Side-chain changes in a minibinder against a Peptoniphilus L7Ae-family protein

Target, ribosomal protein L7Ae/L30e/S12e/Gadd45 from Peptoniphilus: MNTVVGTKQVKKALKEGTVKEVFIAENTDIGLKNKLVALCEKYEVKISYMDTKKELGENFGIGINAAIAAILI

Starting minibinder, 92 residues: SPSKELEKLEKDFEEDFGEDNPDDQIIFLLALIDDLESLAKQMGIDLSDFKNKATQIFKKAEKTSDPKEKKEYAEQLKEILKEALEEVKKKQ

Folding the sequences together gives this model.
């Protein structure tokens, strides 16, 4: 499995340079979403969006809503 | 399972806070509170008051460049997260 889910795990992977692509849920609170986008831009990784935290959680194989996830190299 | 995800979130809260600068701590704590609120909602637990408090603190943190004030705001977010975690554990 080449994925991580949640802000802490994604930031850890960004610092390690192992992130291929980040996914952010569009229905995340705008203040938090802007900070998550800025974090990903700092590390110059590809950002894609999903409509909802539910869709993001489902696509990454977890039973909970999530604001951010990543596919790893 | 919700209870396994709660355990992971609690471990995340305990592992990283001593090493991050205040700006990073604030972003992480806000994100953890948001993750906890999303999880609690799926468990039928309302954390909107905790999330509202966290949002207000985050807005204040954005308006200051004083590292001491940022540190104080990060500590306030830690207390909110701690209290919110106890609320979820009590009600699950």
């Amino acid at each position: 499995m080449n994925t991580v889910v949640g802000t802490k795990q994604v930031k850890k992977a960004l610092k390690e340079g192992t992130v291929k692509e980040v996914f952010i849920a569009e229905n995340t609170d705008i203040g938090l979403k802007n900070k998550l986008v800025a974090l990903c831009e700092k590390y110059e990784v590809k950002i894609s969006y999903m409509d909802t935290k539910k869709e993001l959680g489902e696509n990454f194989g977890i039973g909970i809503n999530a604001a951010i996830a990543a596919i790893l190299i | 399972s919700p209870s396994k995800e709660l355990e992971k979130l609690e471990k995340d809260f305990e592992e990283d806070f001593g090493e991050d600068n205040p700006d990073d701590q604030i972003i992480f704590l806000l994100a953890l509170i948001d993750d906890l609120e999303s999880l609690a909602k799926q468990m039928g637990i309302d954390l909107s008051d905790f999330k509202n408090k966290a949002t207000q603190i985050f807005k204040k943190a954005e308006k200051t460049s004083d590292p001491k004030e940022k540190k104080e705001y990060a500590e306030q977010l830690k207390e909110i997260l701690k209290e919110a975690l106890e609320e979820v554990k009590k009600k699950q």

The target site includes a lysine-rich helix (Thr7, Lys8, Gln9, Lys11, Lys15), a patch around Leu32 bordered by Asp29 and Lys35, and a loop carrying Ile64 and Asn65, with Lys53 nearby. The binder meets it mainly through helix 2. Every structure and outcome here is a computed prediction, with no lab measurement behind it.

1. The first design changes Asp16 to Gln and Leu30 to Glu. Asp16 grazes target Lys8, and Leu30 rests on target Leu32. The prediction places it about level with the start, which stays the parent sequence. Glu30 still touches Leu32 and forms a salt bridge with target Lys35, but binder Phe58 loses its packing, so the effects may cancel.

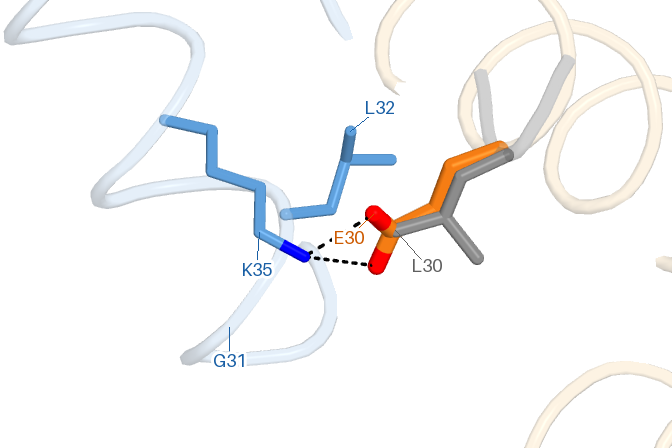
Leu30 to Glu beside target Gly31, Leu32 and Lys35, with the old side chain gray, the new one orange and target residues blue. Each close-up shows one of several predicted models, with close polar atoms joined by dashes; the text goes by what most predictions agree on, which may be fewer bonds.

2. Glu5 to Ile comes with Glu87 to Val. Glu5, in helix 1, lies against target Ile64, while Glu87 has no steady target contact. This design is predicted to bind more strongly and becomes the parent sequence. Ile5 gives Ile64 a nonpolar partner, probably a better match than a carboxylate, and binder Lys8 gains a hydrogen bond to target Gln9. Neither change is tested alone.

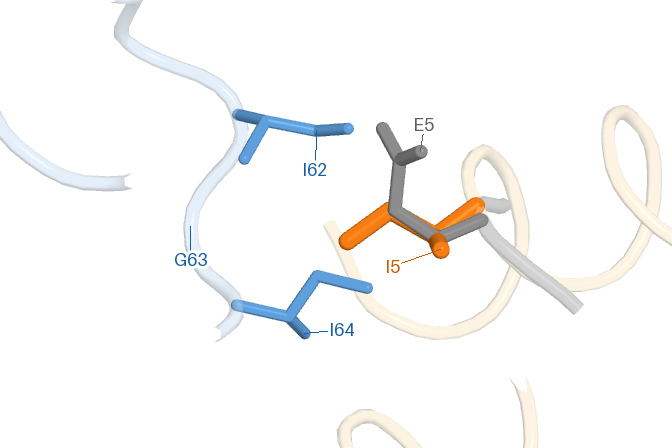
Glu5 to Ile near target Ile62, Gly63 and Ile64.

3. In helix 2, Asp24 goes to Trp and Phe28 to Gln. Asp24 pairs with target Lys11, and Phe28 covers target Thr7, Lys8 and Lys11. Modelled binding deteriorates sharply, and the changes are dropped. No reliable bound arrangement emerges, plausibly because a salt bridge and a broad packing surface go together.

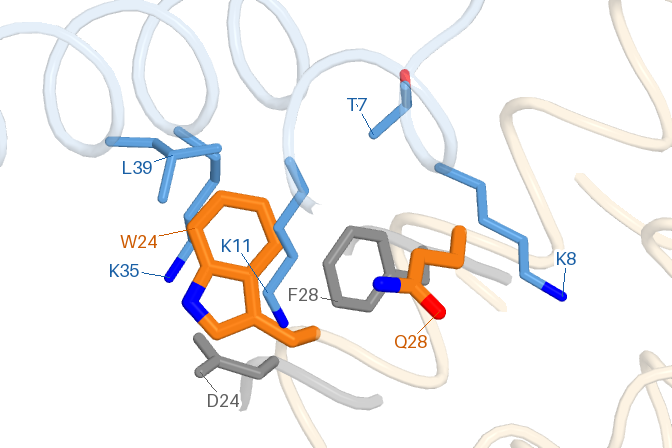
Asp24 to Trp and Phe28 to Gln, with target Thr7, Lys8, Lys11 and Lys35.

4. Ile5 to Trp and Leu39 to Ile alter two binder residues that contact target Ile64. The design is expected to bind about as tightly, so the parent sequence stays. Trp5 reaches target Ile62 as well as Ile64, while Ile39 only brushes Ile64, perhaps offsetting that gain.

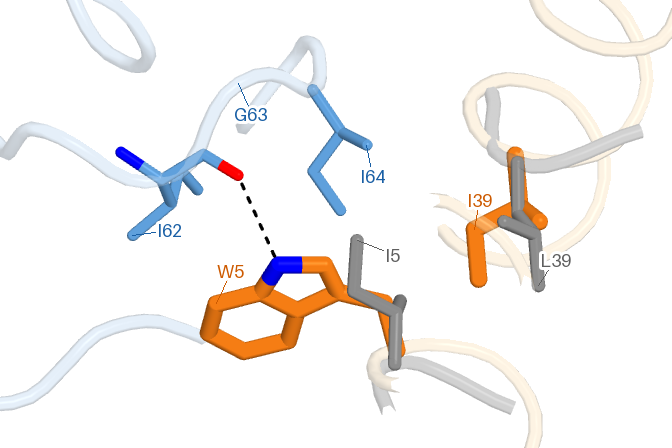
Ile5 to Trp and Leu39 to Ile at target Ile62, Gly63 and Ile64.

5. Next come Glu19 to Tyr and Leu39 to Glu. Glu19, in a binder loop, pairs with target Lys11 and Lys15, and Leu39 sits on target Ile64. Predicted binding shifts very unfavorably, and neither change is kept. The complex is too uncertain to read, but lost salt bridges and a charge beside Ile64 are both plausible costs.

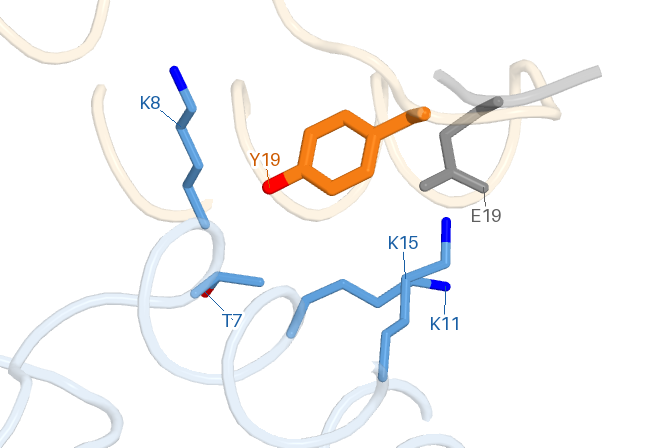
Glu19 to Tyr near target Lys8, Lys11 and Lys15.

6. Binder Lys8 and Glu19 both change to Gly. Lys8 hydrogen-bonds to target Gln9 and the Val5 backbone, while Glu19 bridges to target Lys11 and Lys15. The prediction puts this far below the parent sequence, which stays. Neither glycine holds a target contact, and glycine may also loosen helix 1.

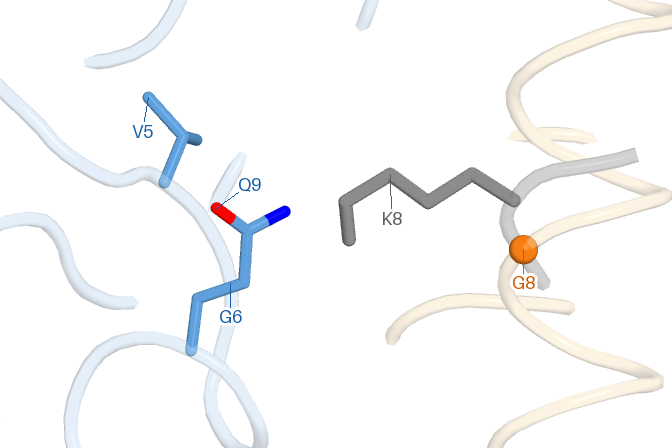
Binder Lys8 to Gly opposite target Val5, Gly6 and Gln9.

7. Ile27 to Leu is paired with Lys59 to Arg. Ile27, in helix 2, leans on target Lys35, and Lys59, in helix 3, has no lasting target contact. Computed binding is stronger, and both changes enter the parent sequence. Leu27 touches target Thr7 as well as Lys35, and binder Glu15 pairs with target Lys8. Leucine's shape may fit better, though Arg59 could contribute without a direct contact.

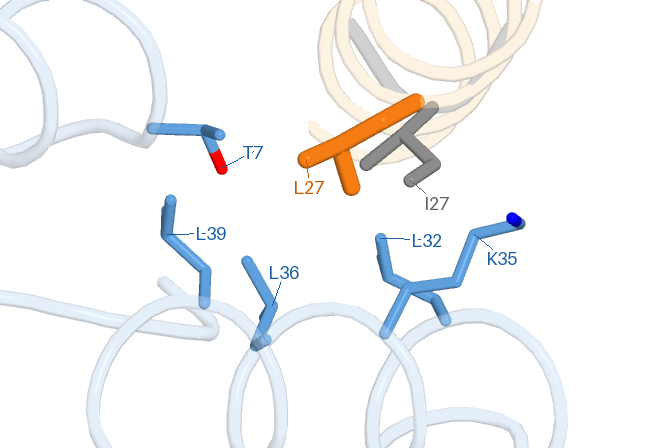
Ile27 to Leu among target Thr7, Leu32, Lys35 and Leu36.

8. This design changes binder Phe28 to Asp and Leu39 to Ile. Phe28 spans target Thr7, Lys8 and Lys11, and Leu39 meets target Ile64. Predicted binding deteriorates, so the parent sequence stands. Asp28 forms a salt bridge with Lys11, but binder Asp24 loses its own, and Ile39 hardly reaches Ile64. The design seems to give up packing merely to move a salt bridge.

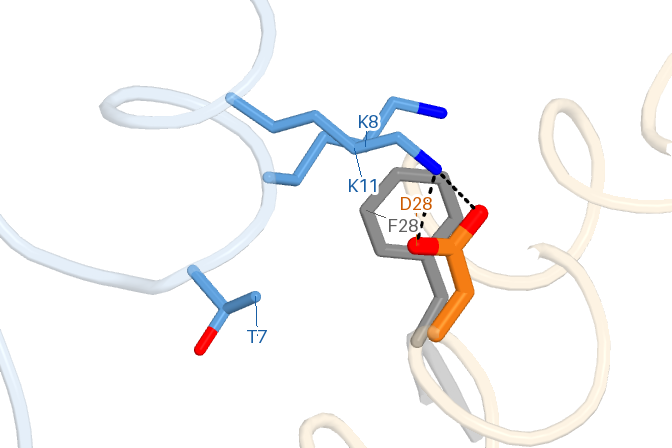
Phe28 to Asp against target Thr7, Lys8 and Lys11.

9. Phe17 to Gln accompanies Leu30 to Trp. Loop residue Phe17 lies on target Lys8, and Leu30 on target Leu32. The design is expected to bind much less tightly and is set aside. Trp30 spreads over target Asp29, Gly31 and Leu32, but neither Gln17 nor binder Asp12 packs against Lys8. That loss, or tryptophan's bulk, could be responsible.

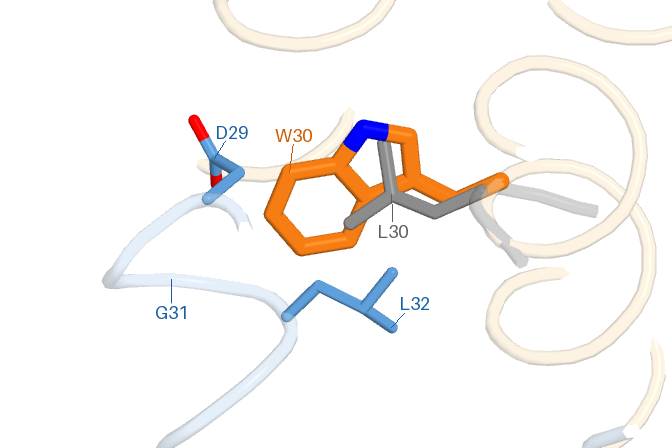
Leu30 to Trp by target Asp29, Gly31 and Leu32.

10. Asp12 goes to Arg and Asp34 to Thr. Asp12, in helix 1, hydrogen-bonds with target Lys8 and Gln9. Asp34, in helix 2, pairs with target Lys53, touches Leu32 and sits near the like-charged Asp29. Modelled binding shifts steeply downward, and both changes are discarded. There is no dependable complex to inspect, but removing two acids and adding arginine probably suits this lysine-rich surface poorly.

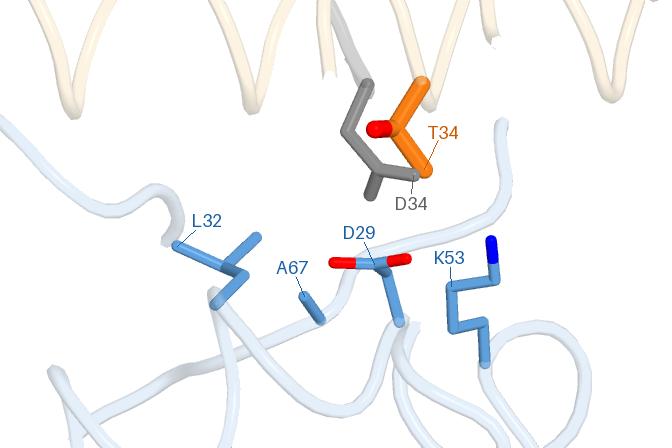
Asp34 to Thr with target Asp29, Leu32 and Lys53.

11. Leu27 to Lys comes with Asp34 to Asn. Leu27 contacts target Thr7 and Lys35, and Asp34 bridges to target Lys53. The prediction falls far below the parent sequence, which is retained. The binder's placement is uncertain, but Lys27 may repel target Lys35, and neutral Asn34 cannot form the salt bridge.

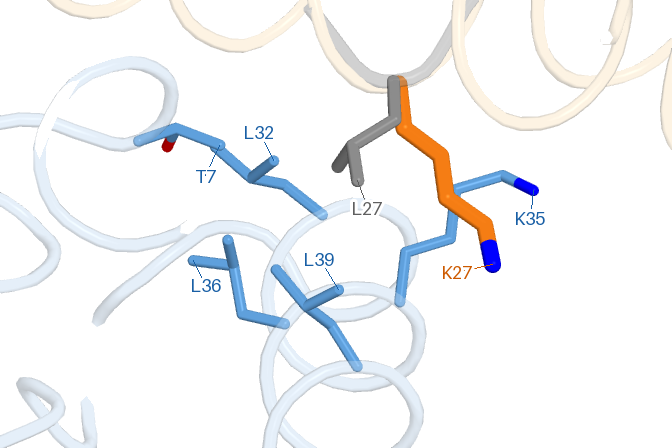
Leu27 to Lys, overlaid on the earlier design's pose, near target Thr7, Leu32 and Lys35.

12. The changes are Glu19 to Trp and Phe28 to His. Glu19 has no steady target partner in this parent sequence, while Phe28 covers target Thr7, Lys8 and Lys11. The design is predicted to bind more weakly and is not kept. Trp19 finds no contact, and His28 holds only Lys11, adding a hydrogen bond. The smaller polar ring probably covers this patch less well.

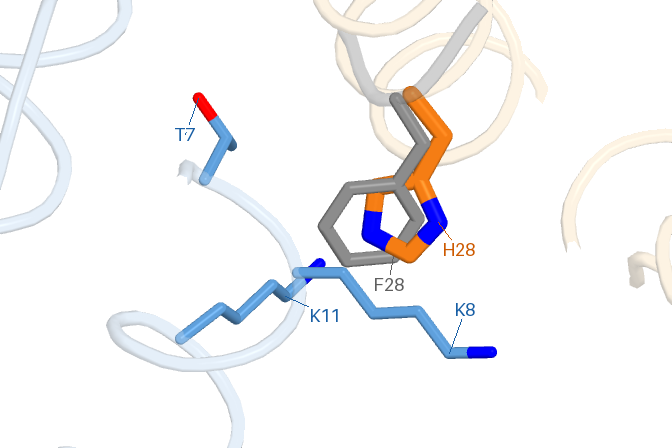
Phe28 to His facing target Thr7, Lys8 and Lys11.

13. Leu30 to Phe is combined with Lys51 to Tyr. Leu30 touches target Leu32, and Lys51, in helix 3, pairs with target Asp29. Computed binding improves, making this the parent sequence. Phe30 covers both target residues, while Tyr51 only skims Asp29. Binder Arg59 takes over the salt bridge and Phe58 reaches Leu32, so the gain may come from the whole patch rearranging.

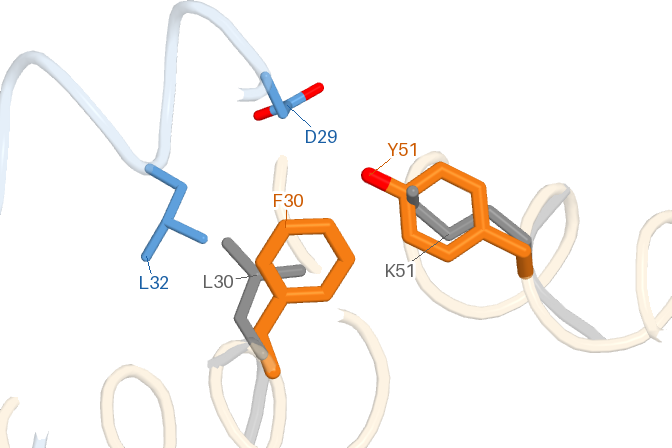
Leu30 to Phe and Lys51 to Tyr around target Asp29 and Leu32.

14. In helix 2, Glu37 and Ser38 both change to Asn. Glu37 has no stable target contact, and Ser38 rests against target Asn65. The design is expected to bind less tightly, so the parent sequence stays. Asn38 adds hydrogen bonds to target Lys53 and the Asn65 backbone, so the contacts do not explain the decline.

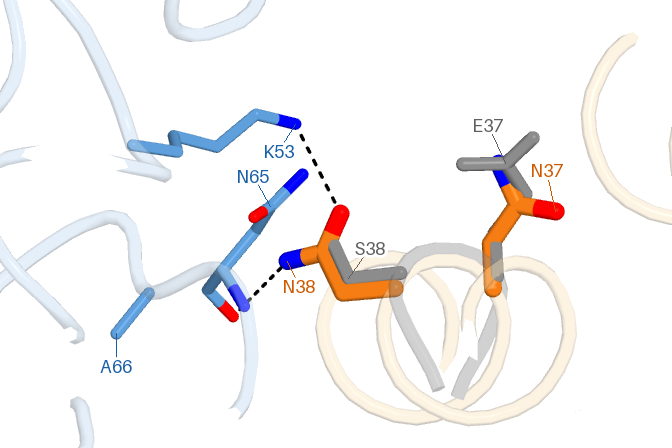
Ser38 to Asn and Glu37 to Asn near target Lys53, Asn65 and Ala66.

15. Ser38 to Asn now comes with Phe17 to Met. Ser38 contacts target Asn65, and Phe17 target Lys8. Predicted binding shifts unfavorably, and neither change is carried forward. Asn38 makes the same hydrogen bonds as before, while Met17 loses Lys8. The missing ring may matter, as may asparagine's low helix propensity.

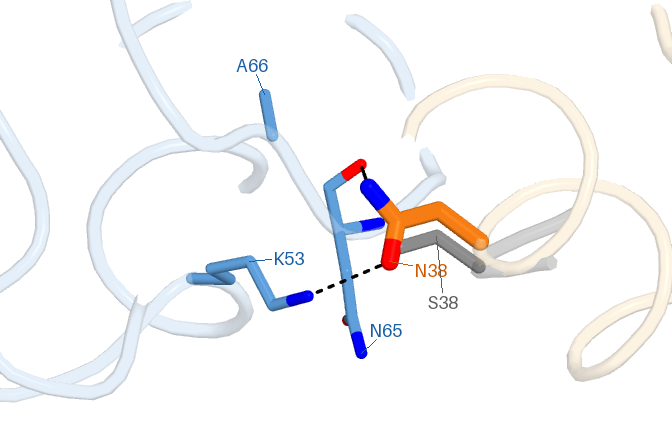
Ser38 to Asn beside target Lys53, Asn65 and Ala66.

16. Binder Lys53 goes to Arg in helix 3, and Lys90 to Ala in helix 4. Neither lysine steadily touches the target. The prediction is roughly level with the parent sequence, which remains. The replacements also lack target contacts, which likely explains the result.

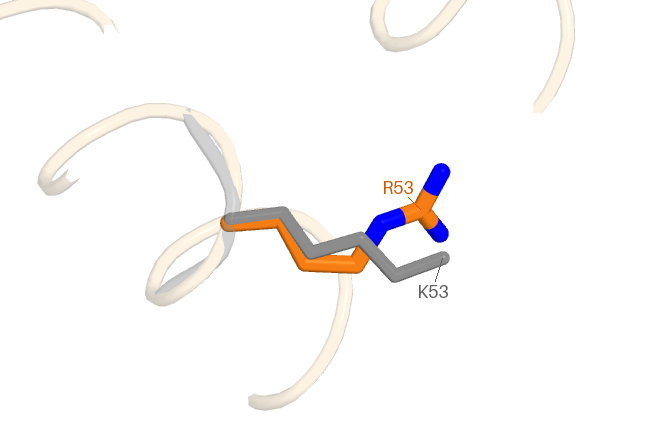
Binder Lys53 to Arg, with no target residue close enough to draw.

17. Phe28 to Ser is paired with Ala31 to Tyr. Phe28 lies across target Thr7, Lys8 and Lys11, and Ala31, one helical turn along, meets Thr7. This design is predicted to bind far more weakly and is dropped. Tyr31 reaches target Gly6, Thr7, Ala67 and Ile68, but Ser28 holds no contact, and binder Lys8 and Asp12 lose hydrogen bonds. Losing the ring probably hurts, and tyrosine may also push the helices apart.

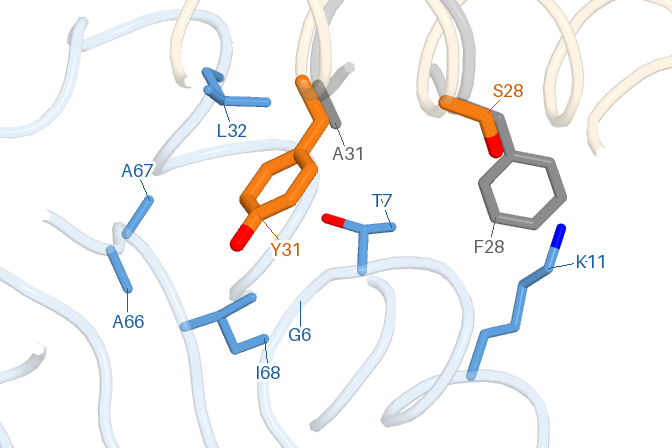
Ala31 to Tyr and Phe28 to Ser, with target Gly6, Thr7, Lys11, Ala67 and Ile68.

The best is design 13, predicted to bind far better than the start. It carries Glu5 to Ile, Ile27 to Leu, Leu30 to Phe, Lys51 to Tyr, Lys59 to Arg and Glu87 to Val.

Final sequence: SPSKILEKLEKDFEEDFGEDNPDDQILFLFALIDDLESLAKQMGIDLSDFYNKATQIFRKAEKTSDPKEKKEYAEQLKEILKEALEVVKKKQ

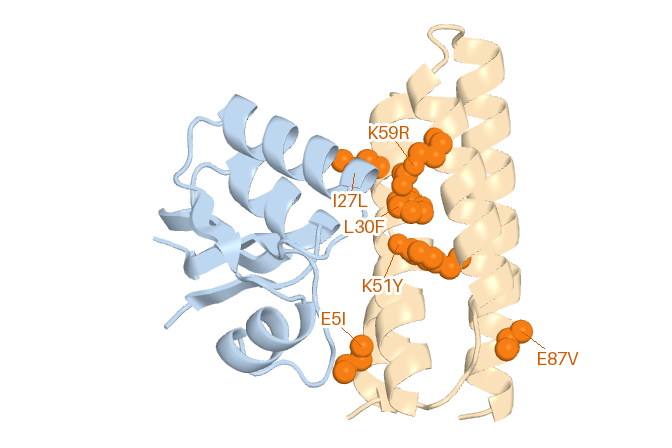
The whole final complex, with the target pale blue, the binder pale orange and side chains that differ from the start as orange spheres.

The predictions favor nonpolar packing bordered by acids that meet the target's lysines, though the paired changes leave each residue's share an inference. On the binder, that means Phe28 and Phe17 against the lysine-rich helix, Phe30 over target Leu32, nonpolar residues at 5 and 39 around target Ile64, and leucine at 27. The favored polar set includes binder Asp12, Glu19, Asp24 and Asp34 facing the lysines, binder Lys8 reaching target Gln9, and Arg59 opposite target Asp29. Positions 31 and 38 appear best kept small.

The predictions argue against polar replacements for Phe28, giving up Phe17 or Asp34, and placing lysine at 27 or glutamate at 39. An added salt bridge or hydrogen bond is not enough to justify a change, especially when it costs existing packing.